# Shaping an antibody Fv against Selenoprotein W

The surface of Selenoprotein W that this antibody Fv covers is a patch of helix and loops, where a cysteine and aromatic rings lie among charged side chains, most of them positive.

Target sequence: MGLQIHVVFCGSCGYKSKFLQLKKSLEVEFPGELEITGEGTQTRSGKFEVVTKDGKVLHSKENGEGFVDNDKLQKIVAWIQAALRK

Starting design: VH: EVQLVESGGGLVQPGGSLRLSCAASGFTINKYFIDWVRQAPGKGLEWVGEITEDGDDGTTHYAESVKGRFTISRDDSKNSLYLQMNSLKTEDTAVYYCARLGPPDKGPEDPEYRKAPWGQGTTVTVSS VL: DIVMTQTPLSLSVTPGQPASISCKSSQSLVDDDGDSSLNWVLQKPGQSPQRLIYEASKRDSGVPDRFSGSGSGTDFTLKISRVEAEDVGVYYCMQIYTLITFGQGTKLEIK

Co-folded model of the target and the binder:
């Protein structure tokens, strides 16, 4: 059972490609250790929200963090590294 | 102060083409959804299309009445949005506005992000 | 497309009296957070449209508190507690839930 991460993104905005990019980056960094799911909203939500199953918010575009760039990716990676060592 | 200013309206014959411009000032255009809305003489508001925020390129959407004839593009170096209108019809006669109509943020927010400016409009007349 | 239906289409009000405008959507506008993706827009004579209310009930900066929005899901109301001469114009409800559609507009006049 891997660490479960869920991404809610604006499907109608075309943000699925950004979700797939994030998913690929995390799977490369943590092979076999994550379960990453995505949900594209049918509405114009503008969302890109990365959360764990337990409700920890790893990234929130809605709260002003924008998309996941390299710096923000590294923050997510660091959190996952710490979580996996528990 | 955030502003949107439309230009490029004019008189054109049916079947012709026209390109409208929307120049943004006071904010970076590719960080917001920008929409085109039109208003025919004596009529209500009609959404035409939008380009979404995306840093590099935005996704575009169009009303069915203009799909295939109108194209929205953005030039980030000029902080400007364009509406290319082809195969114009008399029913395309309207004042055309650009506006920030994107979804509002839900958390603590920068007041600038919540602003919803509309331009002053530019008039397109399609007449033989 | 989501159809937005406004009533009435025209409203004539004595200054100082209340006004109420109804807007109904052909489907629910409730988003994942429980907020309704419904805005109210005013176009004063000779002017560009301007937003008054977002998320059904939140007033934009600078909008007088005599304007209030209410409703959720499919039924929405804009109320003006005391109409003033500067309130004349055409009021539109506008959904931003999926794409964008406007109501037909409600023309407010002073009688």
């Amino acid at each position: 059972m891997g660490l479960q991460i869920h991404v809610v993104f604006c499907g109608s905005c075309g943000y699925k490609s950004k979700f797939l990019q994030l998913k690929k980056s995390l799977e490369v960094e943590f092979p076999g250790e994550l379960e990453i799911t995505g949900e594209g909203t049918q509405t114009r939500s503008g969302k890109f929200e990365v959360v764990t199953k337990d409700g920890k918010v790893l990234h929130s575009k809605e709260n002003g963090e924008g998309f996941v760039d390299n710096d923000k990716l590294q923050k997510i990676v660091a959190w996952i590294q710490a979580a996996l060592r528990k | 102060e955030v502003q949107l200013v439309e230009s490029g309206g004019g008189l054109v014959q049916p079947g012709g083409s026209l390109r409208l411009s929307c120049a943004a000032s006071g904010f970076t255009i590719n960080k917001y959804f920008i929409d085109w809305v039109r208003q025919a003489p004596g009529k209500g508001l009609e959404w035409v299309g939008e380009i979404t925020e995306d840093g590099d390129d935005g996704t575009t959407h169009y009303a069915e009445s203009v799909k295939g004839r109108f194209t929205i593009s953005r030039d980030d170096s000029k902080n400007s949005l364009y509406l290319q209108m082809n195969s114009l019809k008399t029913e395309d006669t309207a004042v055309y506005y650009c506006a920030r109509l994107g979804p509002p943020d839900k958390g603590p927010e920068d007041p600038e992000y919540r602003k919803a400016p509309w331009g002053q409009g530019t008039t397109v007349t399609v007449s033989s | 497309d989501i159809v937005m239906t406004q009533t009435p289409l025209s409203l004539s009000v004595t200054p100082g009296q209340p006004a109420s405008i109804s807007c109904k959507s052909s489907q629910s506008l409730v988003d994942d957070d429980g907020d309704s993706s419904l805005n109210w827009v005013l176009q004063k004579p000779g002017q560009s449209p301007q937003r008054l209310i977002y998320e059904a009930s939140k007033r934009d900066s600078g909008v007088p508190d005599r304007f209030s929005g209410s409703g959720s899901g499919t039924d929405f109301t804009l109320k003006i507690s005391r109409v003033e001469a500067e309130d004349v114009g055409v009021y539109y409800c506008m959904q931003i839930y999926t794409l964008i559609t406007f109501g037909q507009g409600t023309k407010l006049e002073i009688k």

HC and LC mark the binder's heavy and light chains, each numbered sequentially; residues with neither label belong to the target. The helical part of the site includes C13, Y15 and K18, while the loops supply T43 to K47, K61 to N63, and F67. All structures here are modeled, so every binding effect is a prediction, not a measurement.

## Trial 1

LC D33, in CDR-L1, forms a salt bridge with K47 but lies near the like-charged E62. Is LC D33E likely to harm binding?

No, it is likely neutral, and the start remains the running best. Glutamate keeps both the attraction and the repulsion, which may be why its extra length gains nothing. Elsewhere, HC K106 stops resting against E62.

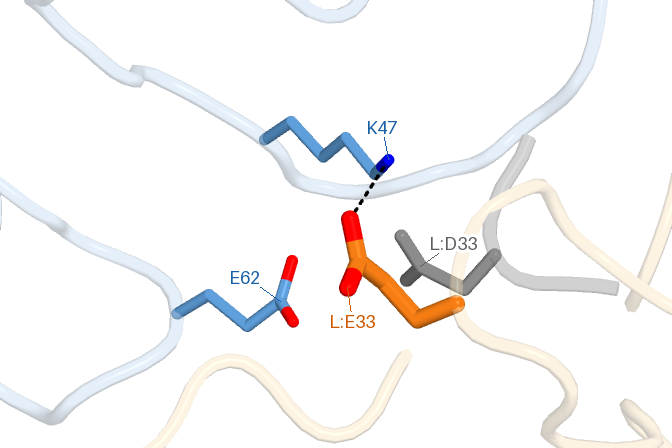
LC D33E, with the old side chain in gray, the new one in orange, and target K47 and E62 in blue. Only one of the repeated predictions is pictured each time, with dashes for its possible hydrogen bonds; some don't hold up in repeat predictions, and the text doesn't count them.

## Trial 2

HC G107, in CDR-H3, grazes E62. Is HC G107N an improvement over the running best?

No, it is predicted to be on par and is not kept. Asparagine only brushes E62 and G64, probably too lightly to matter.

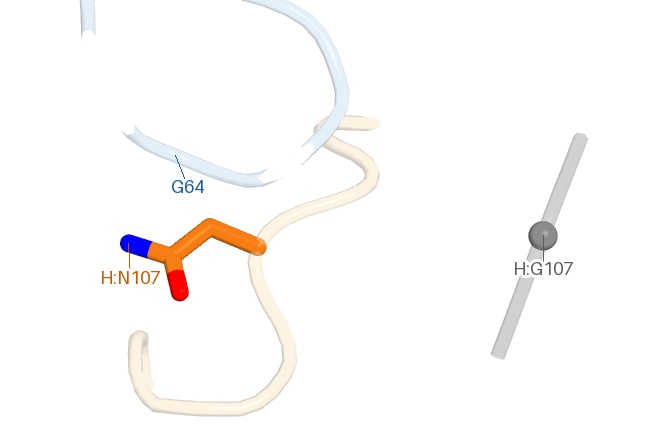
HC G107N near target G64, with the old binder overlaid on the new pose.

## Trial 3

HC D35, in CDR-H1, just reaches R44. LC Y97, in CDR-L3, lies against T43 and shares a backbone hydrogen bond with R44. Is binding worse or better with HC D35N and LC Y97F together?

Worse, by prediction, and both are dropped. The variant has no reliably modeled pose. One mutation removes a negative charge near R44 and the other a hydroxyl, but their effects cannot be separated.

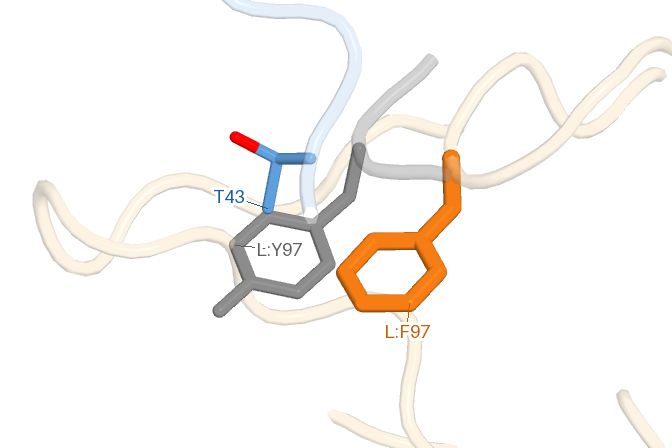
LC Y97F beside target T43.

## Trial 4

HC T52, in CDR-H2, sits against C13. How does HC T52G affect binding strength?

Predicted strength decreases, so threonine stays. The binder can no longer be placed with confidence. Glycine leaves no side chain to cover C13 and may also loosen the loop.

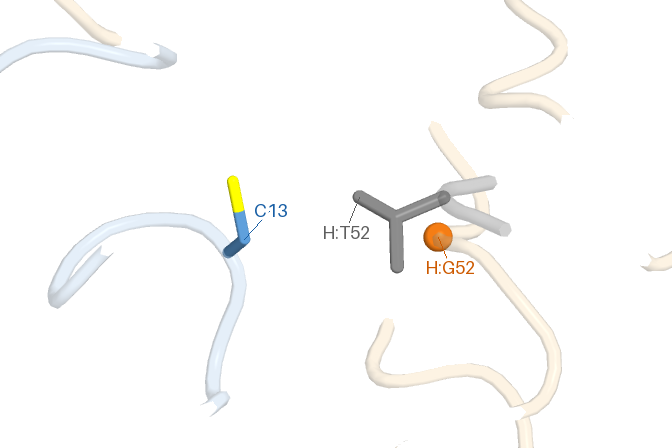
HC T52G beside target C13.

## Trial 5

HC E50, in CDR-H2, makes a salt bridge with R44. Is the HC E50Q variant a poorer binder than the running best?

Yes, it is predicted to be poorer and is set aside. Its pose is uncertain, but glutamine is nearly the same shape as glutamate, which points to the lost charge as the cause.

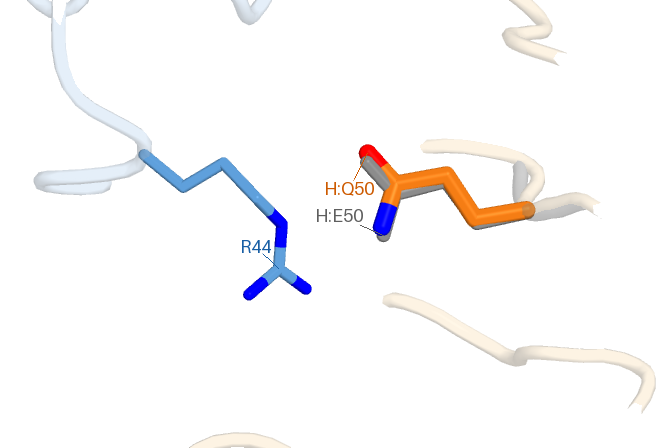
HC E50Q overlaid on the earlier design's pose, with target R44.

## Trial 6

HC D105, in CDR-H3, has no consistent contact with the target. Is HC D105E likely to be harmful to binding?

No, it is likely neutral, and aspartate stays. Glutamate just reaches K61, while the HC D54 salt bridge to K18 and the LC I96 backbone hydrogen bond to R44 disappear. Neither bond seems essential.

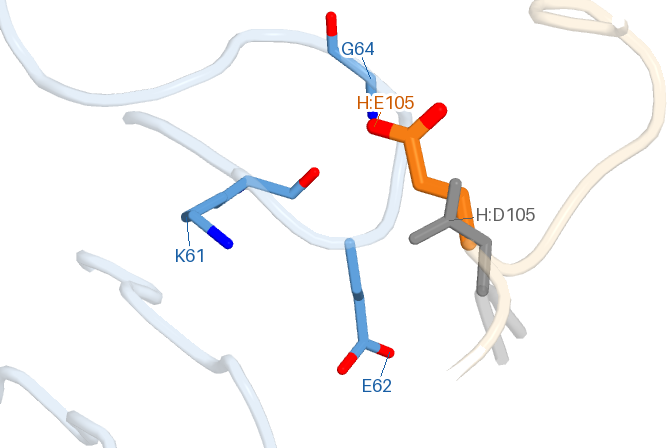
HC D105E with target K61, E62 and G64.

## Trial 7

HC P103, in CDR-H3, rests on S45. Does HC P103Q improve on the running best?

No, predicted binding is about level, so proline stays. Glutamine finds no lasting partner, and the pose shifts. HC P104 now meets G46, but HC K106 leaves E62, LC D33 loses its bridge to K47, and LC I96 loses its backbone bond to R44. The contacts do not explain why this costs so little.

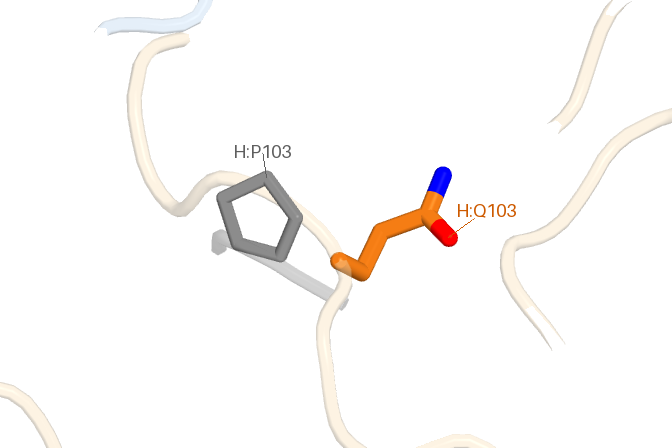
HC P103Q, with the old binder overlaid on the new pose and no target residue close enough to draw.

## Trial 8

HC P108, also in CDR-H3, makes no regular contact with the target. Is binding worse or better with HC P108S?

It is predicted to be better, and this variant becomes the running best. Serine skims E62, N63 and G64. R44 gains a hydrogen bond from the HC G102 backbone and loses the one from LC I96. Removing proline's constraint here may let the loop settle more comfortably on the target.

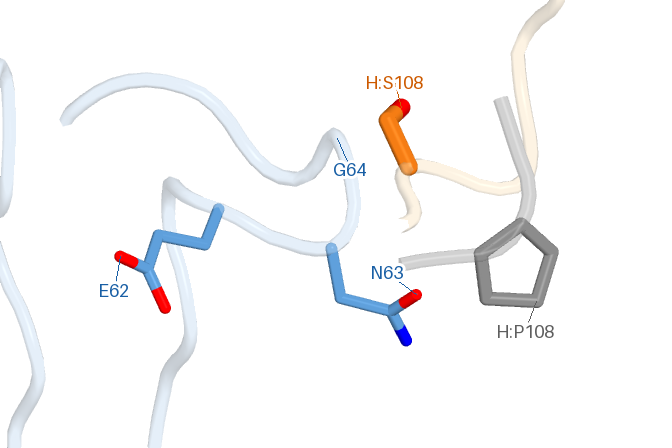
HC P108S with target E62, N63 and G64.

## Trial 9

HC E50 still pairs with R44 in the new running best. What is the impact of HC E50R on binding strength?

Predicted strength falls sharply, so glutamate stays. No dependable pose emerges. Arginine presumably turns attraction into repulsion and adds bulk. Together with HC E50Q, this suggests that the position needs a negative charge.

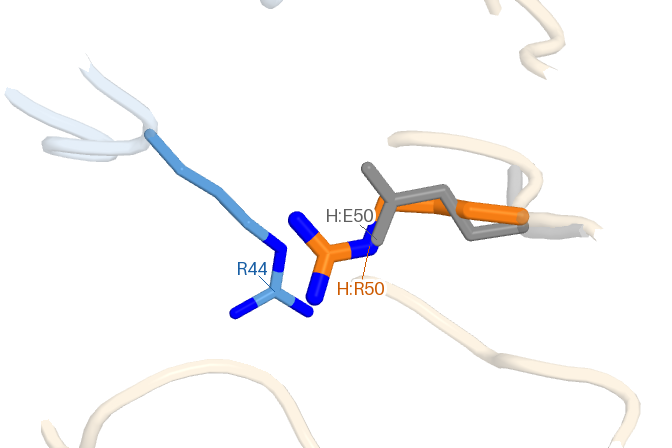
HC E50R overlaid on the earlier design's pose, with target R44.

## Trial 10

HC D35 forms a salt bridge with R44 in the running best. Is the HC D35E variant a poorer binder?

Yes, it is predicted to be far poorer and is discarded. Its placement on the target is unresolved. Since the charge is unchanged, the extra methylene may crowd the site or misplace the carboxylate.

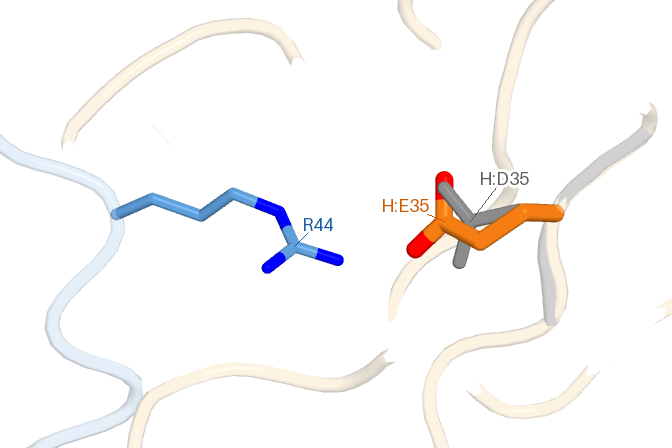
HC D35E overlaid on the earlier design's pose, with target R44.

## Trial 11

HC P103 now lies against G46. Is HC P103A likely to harm binding?

Yes, it is likely very harmful, and proline stays. No trustworthy pose is found. Proline may hold CDR-H3 in shape, though glutamine is tolerated in trial 7, so any such role may depend on the loop's arrangement after HC P108S.

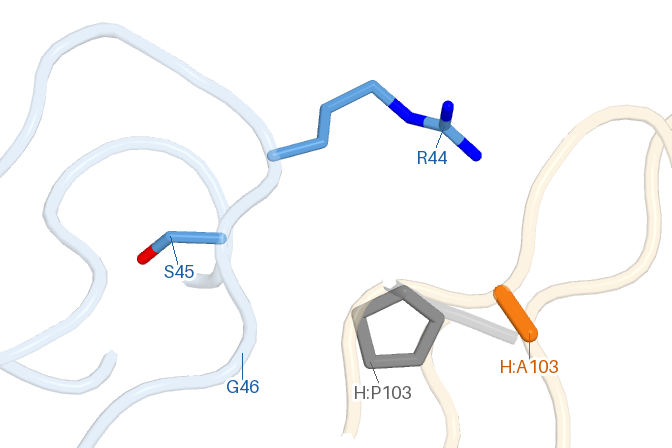
HC P103A with target R44, S45 and G46.

## Trial 12

HC P103V puts a branched hydrophobic side chain in place of the proline that meets G46. Is it an improvement over the running best?

No, it is a large predicted step backward and is not kept. The pose is again uncertain. Nonpolar bulk of similar size apparently cannot stand in for the ring in this version of the loop.

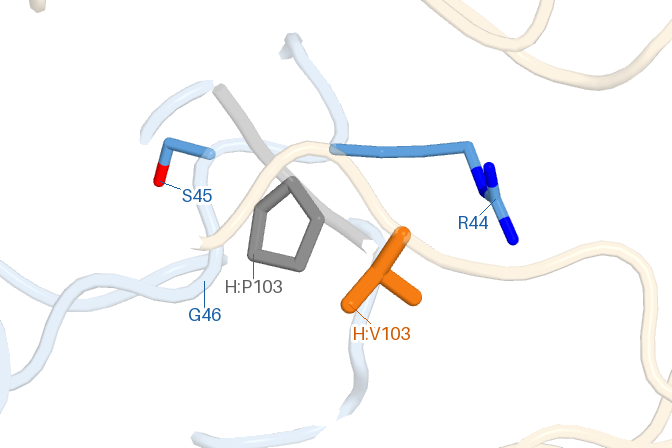
HC P103V with target R44, S45 and G46.

## Trial 13

HC P103D replaces the same proline, next to G46, with an acid. Is binding worse or better?

Far worse, by prediction, and proline stays once more. The model settles on no clear pose. Three different replacements fare badly in this background, which suggests that losing proline matters more than what replaces it.

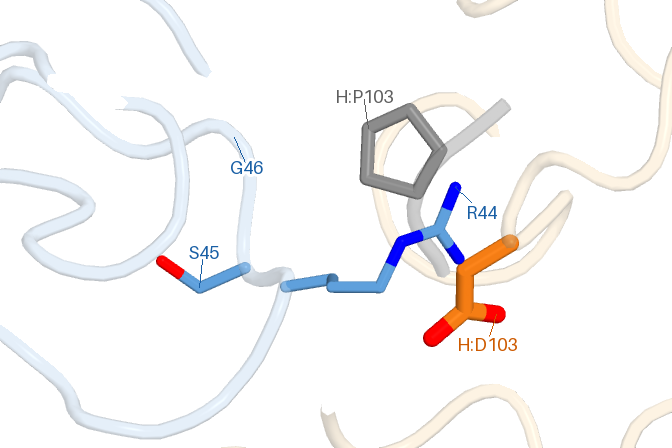
HC P103D with target R44, S45 and G46.

## Trial 14

HC E53, in CDR-H2, makes a backbone hydrogen bond to Y15 and lies along K61, forming a salt bridge with it. Is the HC E53D variant a poorer binder than the running best?

No, it is predicted to be better and is carried forward. Aspartate keeps the K61 bridge, hydrogen-bonds to Y15, and nestles against Y15 and F67. The shorter acid seems to fit the aromatic pair more snugly without giving up its charge partner.

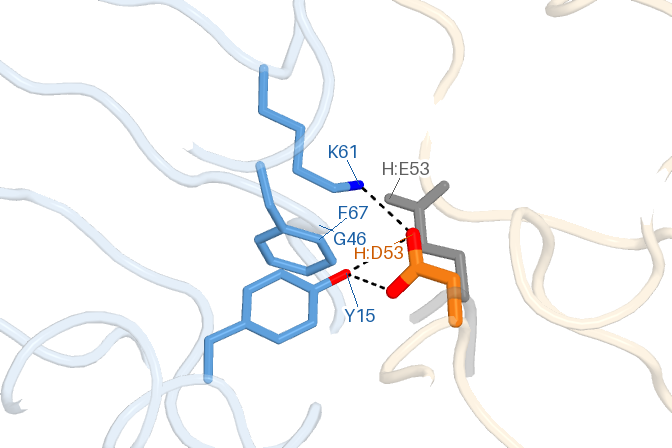
HC E53D with target Y15, G46, K61 and F67.

## Trial 15

LC I96, in CDR-L3, has only glancing contact with R44. What does LC I96E do to binding strength?

Predicted strength increases, and the mutation joins the running best. Glutamate presses against R44 and forms a salt bridge with it. Another acid around this arginine probably outweighs what is lost: the HC G102 backbone bond to R44 and the HC P103 contact with G46.

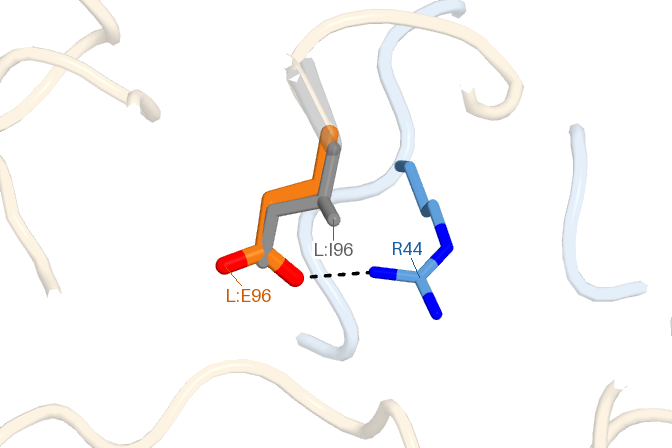
LC I96E beside target R44.

## Trial 16

LC E96 pairs with R44, while LC Y97 leans on T43 and bonds to R44 backbone to backbone. Are LC E96H and LC Y97H together likely to harm binding?

Yes, they are likely harmful, and neither is kept. LC H96 hardly reaches R44, whereas LC H97 retains the tyrosine's contacts. Elsewhere, HC D53 stops packing against Y15, HC P103 replaces HC P104 on S45, HC D105 meets E62, and HC D54 gains a backbone hydrogen bond to K18. The lost salt bridge is a plausible cause, but neither mutation is tested alone.

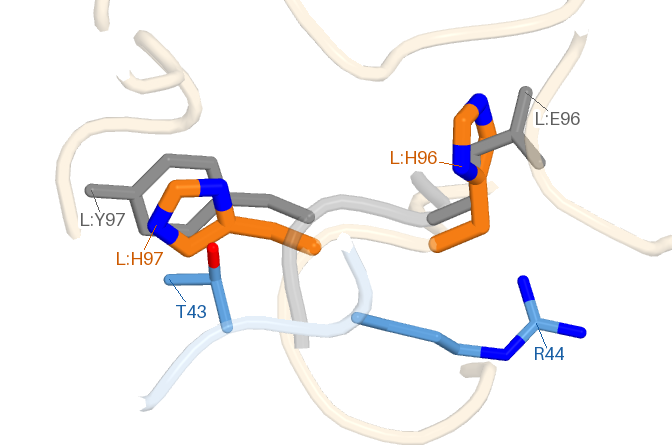
LC E96H and LC Y97H with target T43 and R44.

## Trial 17

HC S108 has no stable target contact in the running best, and LC D32, in CDR-L1, grazes T41. Is the variant with HC S108T and LC D32S an improvement?

Yes, it is a predicted improvement, and both mutations are kept. HC T108 brushes E62 and N63, and LC S32 lightly touches K47. Such faint contacts do not explain the gain, and neither mutation can be credited alone.

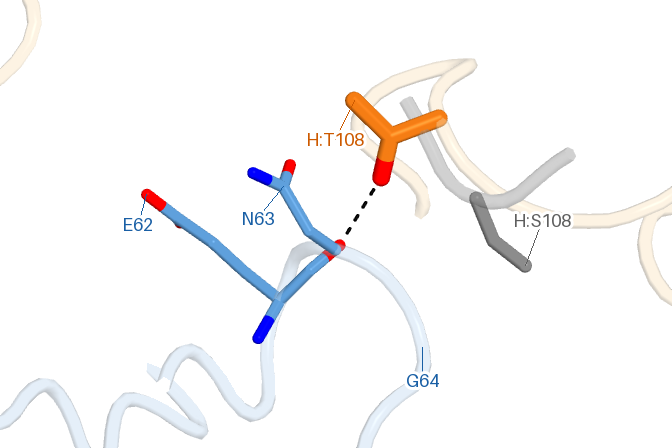
HC S108T with target E62, N63 and G64.

## The best design

The trial 17 variant is the best overall. It differs from the start by HC E53D, HC P108T, LC D32S and LC I96E, and it is predicted to bind far better, with a confidently modeled interface.

Final design: VH: EVQLVESGGGLVQPGGSLRLSCAASGFTINKYFIDWVRQAPGKGLEWVGEITDDGDDGTTHYAESVKGRFTISRDDSKNSLYLQMNSLKTEDTAVYYCARLGPPDKGTEDPEYRKAPWGQGTTVTVSS VL: DIVMTQTPLSLSVTPGQPASISCKSSQSLVDSDGDSSLNWVLQKPGQSPQRLIYEASKRDSGVPDRFSGSGSGTDFTLKISRVEAEDVGVYYCMQEYTLITFGQGTKLEIK

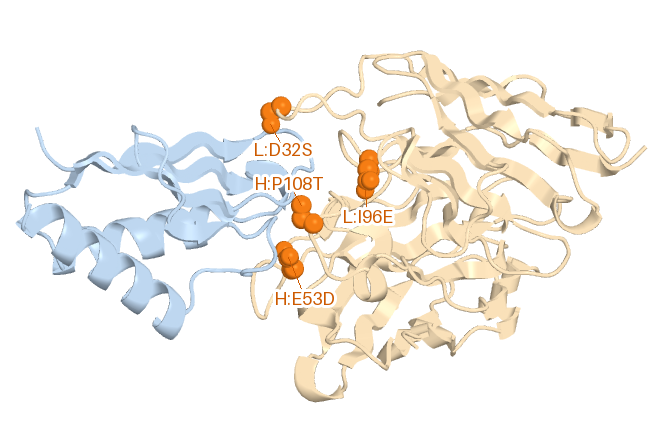
The whole final complex, with the target in pale blue, the binder in pale orange, and side chains that differ from the start as orange spheres.

## What this target wants from a binder

Above all, the predictions favor an acidic cradle for R44: glutamates at HC 50 and LC 96, with the shorter aspartate at HC 35. HC F33 and LC I100 flank the arginine with hydrophobic side chains, while the backbones of HC L101 and LC Y97 hydrogen-bond to it.

Over the helix, they favor side chains that cover C13, including threonines at HC 52 and HC 59, which also bond to its backbone. Aspartate at HC 53 suits the meeting point of Y15, K61 and F67, and either acid at LC 33 can pair with K47. In CDR-H3, the favored designs keep proline at HC 103 and carry serine or threonine at HC 108.

The predictions argue against neutralizing or reversing the charges around R44, lengthening HC D35, stripping HC T52 to glycine, or replacing HC P103 once HC 108 is no longer proline.